The target is phosphoglycerate kinase from Stenotrophomonas.

Target sequence: MGLDMFAGKTRKDVVDNTAVPIMEWRKHPDLHGYMQALYASRSGCKDPMKFNKKPLFLSRQDLEDLRQAVLSGQLPKTEGHFFGESLPEEQHFDLIFIDGACRLIDQGWNVFYDSWW

Starting nanobody, numbered sequentially: QVQLVESVGGLVQPGDSLRLSCAASGPYADRYFMAWFRQVPGKEREFVSHISPMGWTDYADSVEGRFTISRDSAKRTVYLQMNTLAPEDTAAYYCAAAVVILLDETPPEGYKSWGQGTLVTVSS

Computed backbone of the complex, before any changes:
Amino acid sequence: MGLDMFAGKTRKDVVDNTAVPIMEWRKHPDLHGYMQALYASRSGCKDPMKFNKKPLFLSRQDLEDLRQAVLSGQLPKTEGHFFGESLPEEQHFDLIFIDGACRLIDQGWNVFYDSWW
Amino acid sequence: QVQLVESVGGLVQPGDSLRLSCAASGPYADRYFMAWFRQVPGKEREFVSHISPMGWTDYADSVEGRFTISRDSAKRTVYLQMNTLAPEDTAAYYCAAAVVILLDETPPEGYKSWGQGTLVTVSS
Repeated sequence: MGLDMFAGKTRKDVVDNTAVPIMEWRKHPDLHGYMQALYASRSGCKDPMKFNKKPLFLSRQDLEDLRQAVLSGQLPKTEGHFFGESLPEEQHFDLIFIDGACRLIDQGWNVFYDSWW
Repeated sequence: QVQLVESVGGLVQPGDSLRLSCAASGPYADRYFMAWFRQVPGKEREFVSHISPMGWTDYADSVEGRFTISRDSAKRTVYLQMNTLAPEDTAAYYCAAAVVILLDETPPEGYKSWGQGTLVTVSS
């Protein structure tokens, strides 16, 4: 049991069985907390439990904003049951993800974040 | 980056099975998607299968049902079990690793680490 995190791509505006996984994290709660806050700002739903297993589509602007948050150390310090702790090495992988995701969007893909915990 | 070393391939008969392995070394090897590609001389390198860090798998249509990819995180090794081999499976097989999968290219972008390749020959 714990925080499993992934990103995927799809040509559709919904996530179904044609979506393709492109990136995974495990126990990176500060990234998850960032995504939860973004989801809450769009949906109006502030209950973190409602974000579990809910895909969040990321625009190119969302990815640029995330890049700035990662580079400036502004990911929110986040806790949860069995979430673990974000390590400094995660910045490197976050930036690789952001670069790849931006390229996929430029190629006409939709990119989303999802998690289960 | 991770370093990748494939097992020795082989010469087999049609209908035989063969298992390839790929040992990964280097920091954070368990964070990478691991893949097998193959190449017949004079042709482009072709996707065979990949497995994600969490264990999600995908297969090329030509091998689905016959080949199985698997991963042993404790040994930092990925395997390709190849069953019901046919002469068409004769190729150099390559192990590859990526943090992010960008699927539309040959070789696919994102795969920054590659093994040296190992030859599998299925006699006719």

All structures and binding outcomes here are computed, not measured.

## Design 1

What happens with F to L at position 33, I to V at position 101 and L to G at position 102? The binder's F33 rests against target I22 and M23, I101 makes a backbone hydrogen bond with target I22, and L102 meets the target helix at G100, R103 and L104.

The design is predicted to bind more weakly than the start, which remains the current lead. No reliable pose emerges, but three smaller side chains plausibly bury less nonpolar surface.

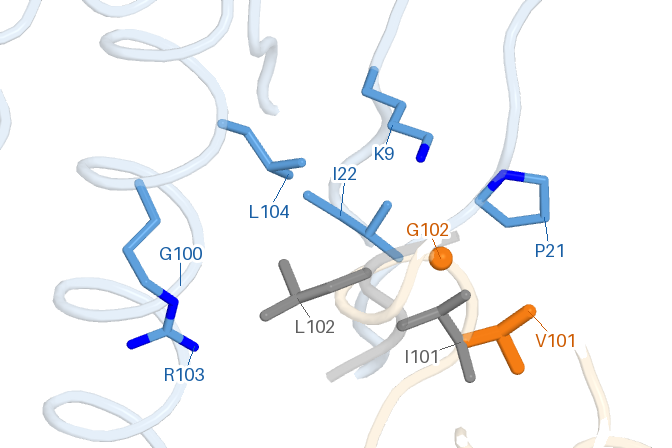
Substitutions at binder positions 101 and 102, old side chains gray and new orange, with target I22, G100, R103 and L104 in blue. Only one of the repeated predictions is pictured each time, with dashes for its possible hydrogen bonds; the text follows the consensus of the predictions, so the two can differ.

## Design 2

What about S to N at position 52 with I to F at position 101? S52 hydrogen-bonds to target E24, while I101 pairs backbones with target I22.

By the model, binding becomes far less likely. The pose is uncertain, so crowding by the larger side chains is only a guess.

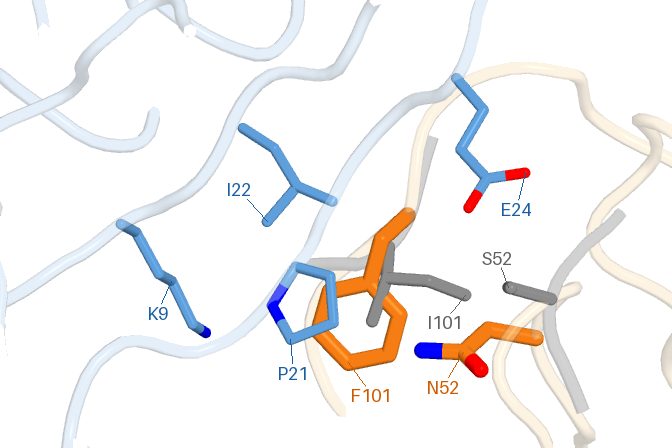
Substitutions at binder positions 52 and 101, near target I22 and E24.

## Design 3

How do M to L at position 54 and V to I at position 100 fare? M54, in CDR2, touches target D4, F6 and E24; V100, in CDR3, touches target I96.

This design is predicted to bind much more tightly and becomes the current lead. L54 gives up target F6 but keeps D4 and E24, while I100 spans target I22, M23, I96 and F97. Its extra carbon may fill space between strand and helix, though either substitution could be responsible.

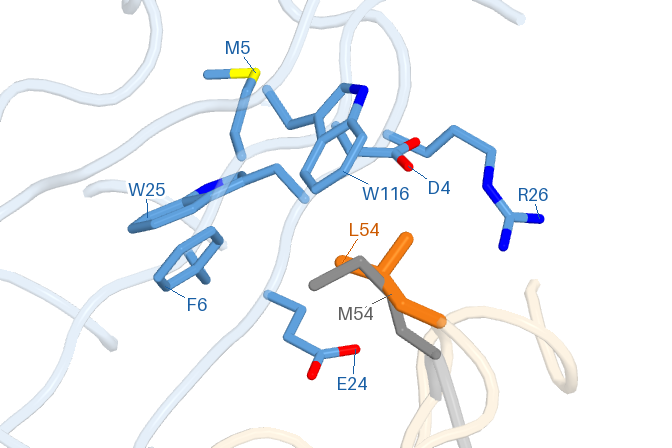
M to L at position 54, with target D4, F6 and E24.

## Design 4

What follows from R to G at position 31, L to Y at position 102 and L to K at position 103? R31 forms a salt bridge with target E90 and touches F93. L102 contacts target K9, G100 and L104, while L103 only grazes the surface.

Predicted binding is weaker than the current lead's. G31 loses the bridge, Y102 keeps only target L104, and K103 makes no lasting contact. Either of the first two losses could explain it.

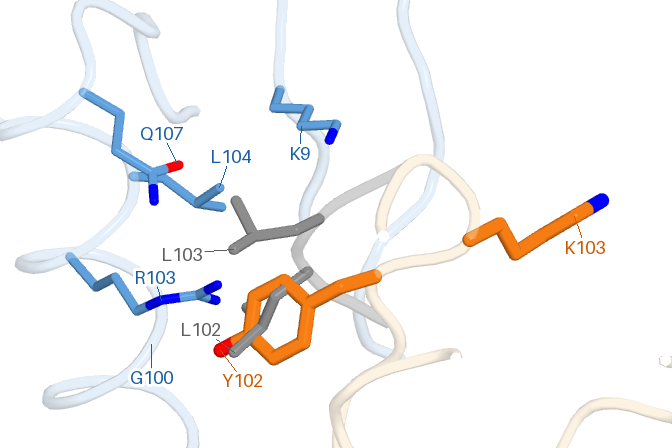
Substitutions at binder positions 102 and 103, near target K9, G100 and L104.

## Design 5

And Y to H at position 28 with L to E at position 103? Y28 lies against target E89 and F93; L103 brushes target K9, R103, L104 and Q107.

The model makes this design less likely to bind. H28 keeps both partners, and E103 brushes only target K9. Lost contacts elsewhere, including binder F33 against target E24, may contribute.

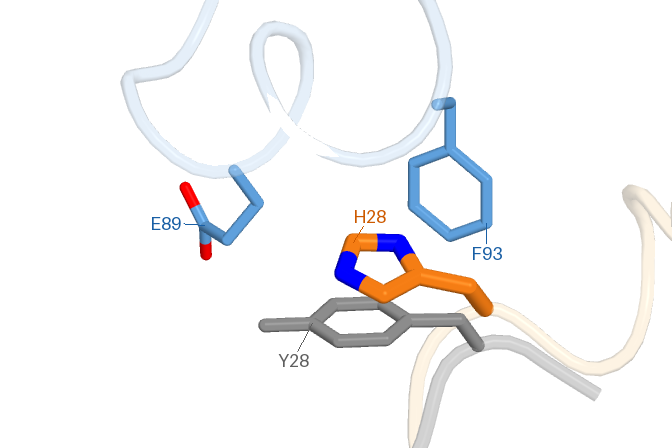
Y to H at position 28, with target E89 and F93.

## Design 6

What do L to Y at position 54 and V to Y at position 99 do? L54 touches target D4 and E24; V99 sits among target M23, F93 and I96.

Much weaker binding is predicted. Y54 trades target D4 for R26, and Y99 loses target M23. The rings may be too bulky, since binder F33 and L102 also shed contacts.

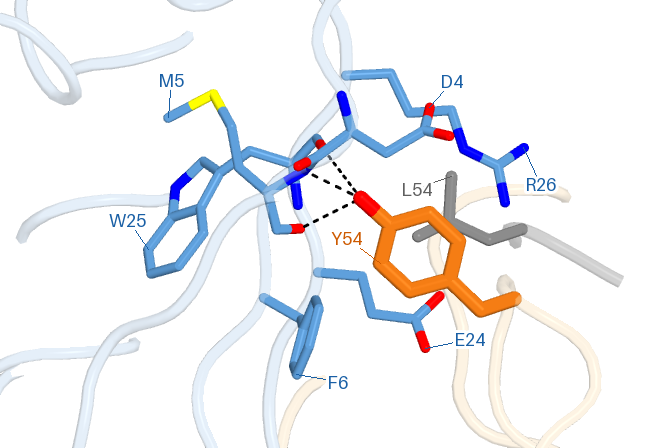
L to Y at position 54, with target D4, E24 and R26.

## Design 7

What of Y to A at position 28, P to H at position 53 and L to N at position 103? Y28 contacts target E89 and F93, P53 rests on target E24, and L103 skims the surface.

This design is far less likely to bind, by the model. H53 hydrogen-bonds to target E24 and R26, but A28 loses target E89, and N103 only grazes target K9. The new bonds apparently do not repay the lost packing or proline's rigidity.

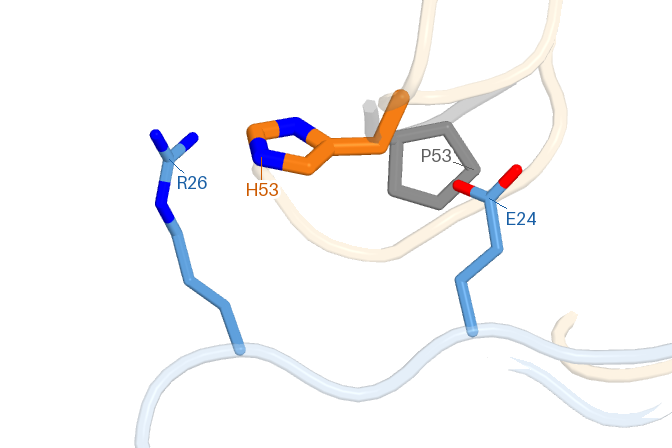
P to H at position 53, with target E24 and R26.

## Design 8

How about S to Q at position 52, L to Q at position 102 and D to E at position 104? S52 bonds to target E24, L102 covers target G100 and L104, and D104 pairs with target K9.

Binding is predicted to be much weaker, and the pose shifts. Q52 loses its contact and Q102 moves to target I96, though E104 keeps the salt bridge. Glutamine may be too long for one site and too polar for the other.

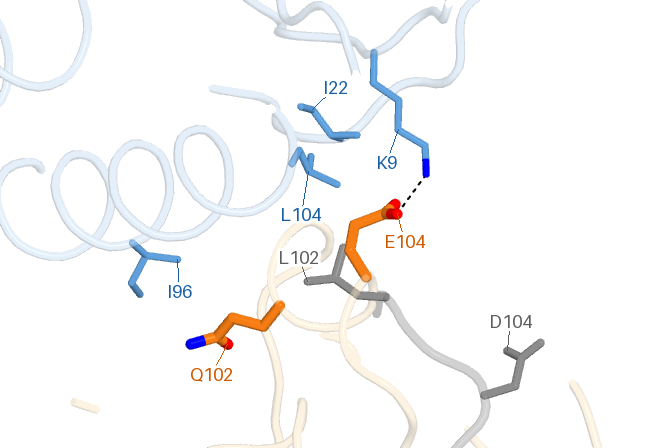
Substitutions at binder positions 102 and 104 near target K9, I96 and L104, with the old binder laid onto the new pose.

## Design 9

What if we make L to P at position 54 and I to M at position 101? Both old residues hydrogen-bond through their backbones, to target E24 and I22 respectively.

The model finds binding far less likely and gives no dependable pose. Proline lacks an amide hydrogen and restricts the backbone, which could disrupt the bond to E24.

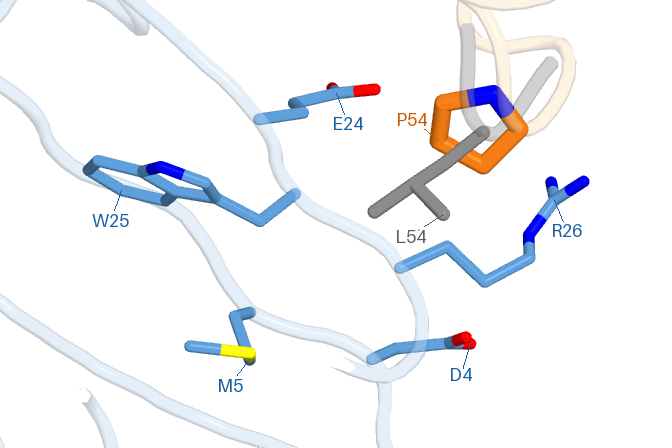
L to P at position 54 near target D4 and E24, with the variant laid onto the earlier pose.

## Design 10

Where do P to Q at position 53, I to R at position 101 and L to K at position 102 take us? The old residues meet target E24, I22 and the G100/L104 patch, respectively.

The prediction is much weaker binding, without a trustworthy pose. Two new positive charges near target K9 and R103 may be repelled.

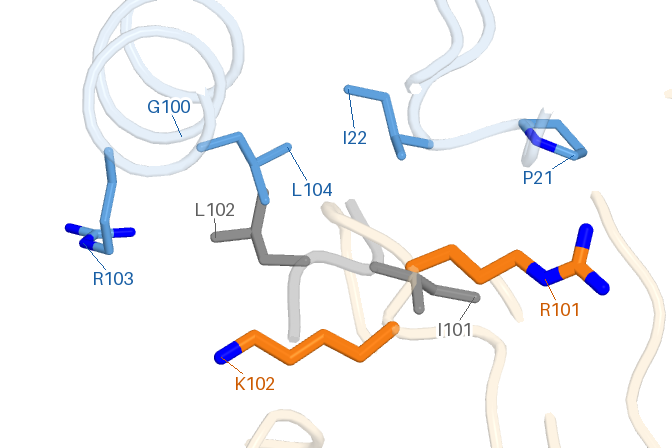
Substitutions at binder positions 101 and 102, near target I22, R103 and L104.

## Design 11

What would you expect from F to I at position 33 and V to I at position 99? F33 lies across target I22, M23 and E24; V99 touches target M23, F93 and I96.

The design is predicted to bind much more weakly. I33 holds no stable contact, I99 loses target M23, and binder L102 leaves the helix. Shape seems to matter beyond hydrophobicity alone.

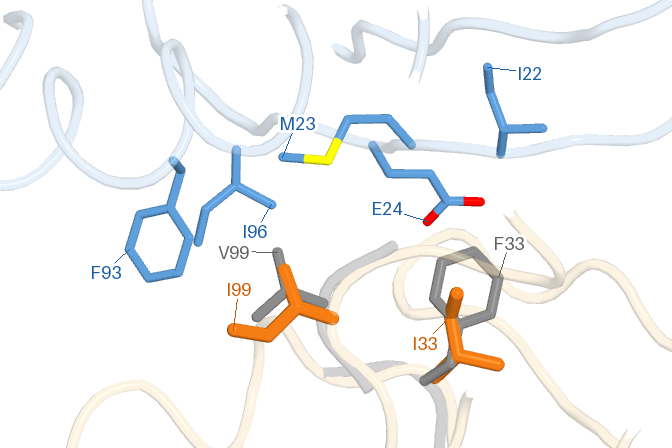
Substitutions at binder positions 33 and 99, near target M23, F93 and I96.

## Design 12

What comes of P to Y at position 53, L to N at position 54 and L to T at position 103? P53 and L54 share target E24, L54 also meets target D4, and L103 is peripheral.

Binding is far less likely, by the model. Y53 gains a hydrogen bond to target R26, N54 keeps leucine's partners, and T103 grazes target K9. These contacts do not explain the decline.

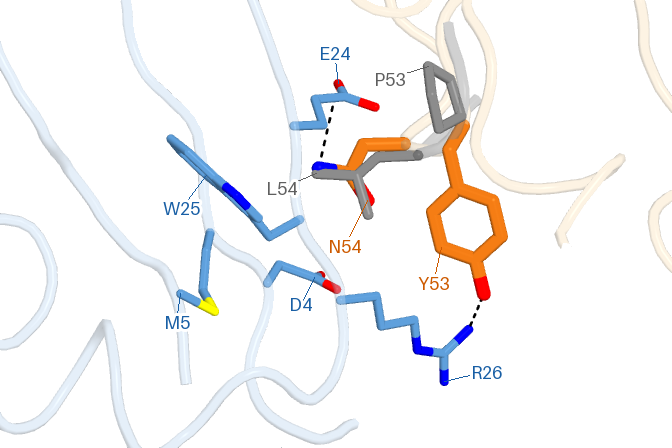
Substitutions at binder positions 53 and 54, near target D4, E24 and R26.

## Design 13

How does the binder take Y to F at position 28 and L to V at position 54? Y28 touches target E89 and F93; L54 touches target D4 and E24.

It is predicted to bind much more weakly. F28 keeps both contacts, but V54 loses target D4, perhaps because valine is too short.

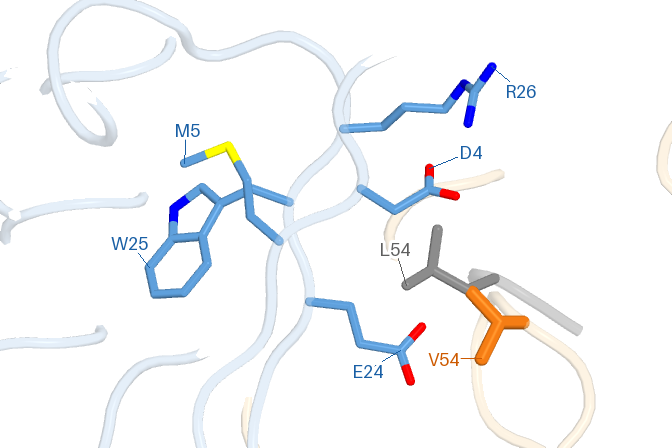
L to V at position 54, with target D4 and E24.

## Design 14

What about P to G at position 53 with L to K at position 102? P53 leans on target E24, and L102 on target G100 and L104.

Modelled binding is far less likely, with no settled pose. Glycine may loosen CDR2, while lysine brings charge to a nonpolar patch.

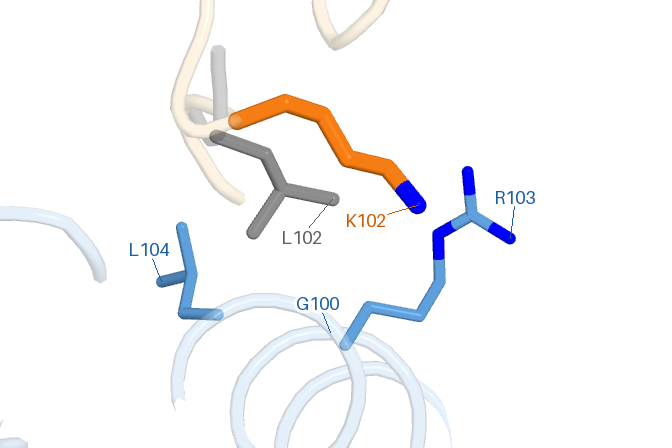
L to K at position 102, with target G100, R103 and L104.

## Design 15

What happens with Y to H at position 28, I to L at position 101 and D to G at position 104? Y28 meets target E89 and F93, I101 bonds to target I22, and D104 forms a salt bridge with target K9.

This design is predicted to bind more tightly and becomes the current lead. H28 and L101 preserve their contacts, while G104 only brushes target K9 and V20. Binder E109 also loses its bridge to target R103, so the contacts leave the gain unexplained. H28 also appeared in design 5, which cautions against crediting it alone.

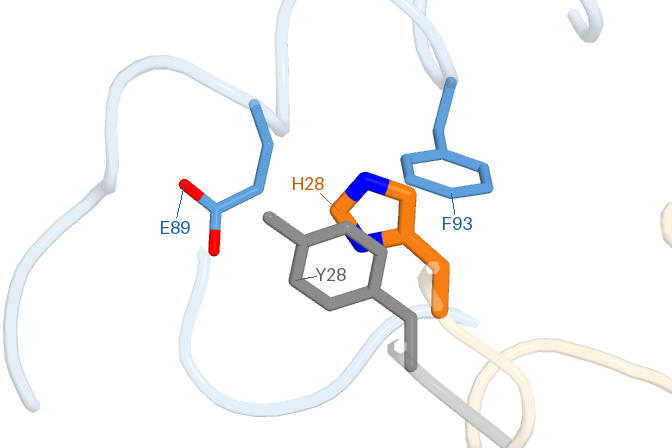
Y to H at position 28, beside target E89 and F93.

## Design 16

How do R to L at position 31 and L to E at position 54 fare? R31 engages target E90 and F93; L54 now contacts target D4, E24 and R26.

The model rates binding far less likely than for the current lead, and the pose is unresolved. Leucine cannot form the salt bridge, and target D4 and E24 probably repel glutamate.

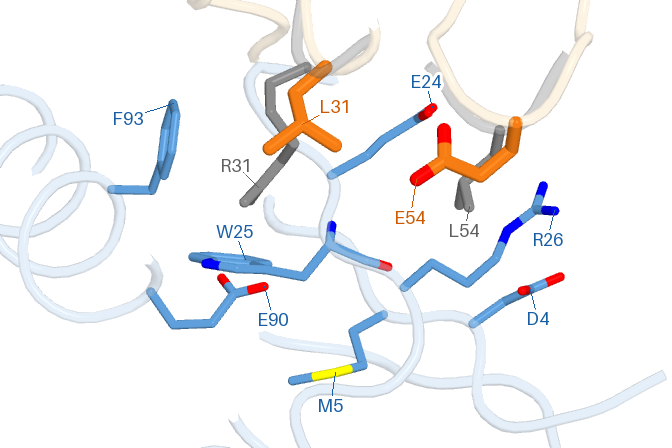
Substitutions at binder positions 31 and 54 near target D4, E24 and E90, with the variant laid onto the earlier pose.

## Design 17

What do A to T at position 29 and E to P at position 105 do? Neither old residue touches the target consistently.

Predicted binding is about the same. T29 stays free and P105 merely grazes target V20, suggesting both lie outside the core interface.

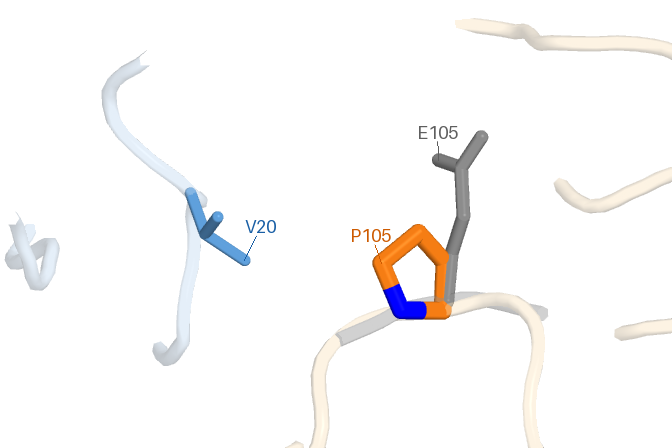
E to P at position 105, with target V20.

## Design 18

And W to R at position 56 with E to P at position 105? W56 rests against target W116, while E105 has no regular partner.

By the model, binding is about as likely, and the current lead stands. R56 forms a salt bridge with target E24, which may offset the lost aromatic contact. P105 again grazes target V20.

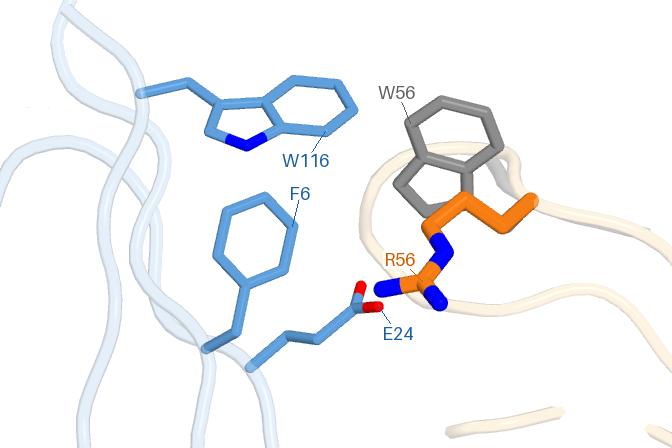
W to R at position 56, with target F6, E24 and W116.

## What the target wants

The best is design 15, predicted to bind much more tightly than the start. It carries H28, L54, I100, L101 and G104.

Final sequence: QVQLVESVGGLVQPGDSLRLSCAASGPHADRYFMAWFRQVPGKEREFVSHISPLGWTDYADSVEGRFTISRDSAKRTVYLQMNTLAPEDTAAYYCAAAVILLLGETPPEGYKSWGQGTLVTVSS

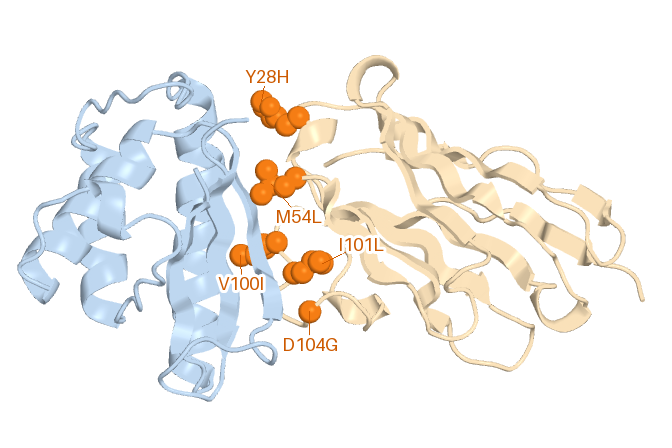
The final complex, target pale blue and binder pale orange, with side chains that differ from the start as orange spheres.

Substitutions always came in groups, so preferences at single positions are inferences. The predictions favor a nonpolar core: the binder's aromatic F33 on the target strand from I22 to E24, compact V99 against target F93 and I96, I100 between strand and helix, and L102 on target G100 and L104. Leucine at 101 preserves the backbone bond to target I22.

Around target E24, they favor the binder's small S52, rigid P53 and leucine at 54. In CDR1, they favor a positive R31 facing target E90 and a ring at 28 against target E89 and F93. Binder positions 29, 56 and 105 appear tolerant, and 104 need not be acidic.

They argue against replacing P53, enlarging V99, removing the ring at 33, or exchanging the leucines at 54 and 102 for smaller, aromatic, polar or charged residues.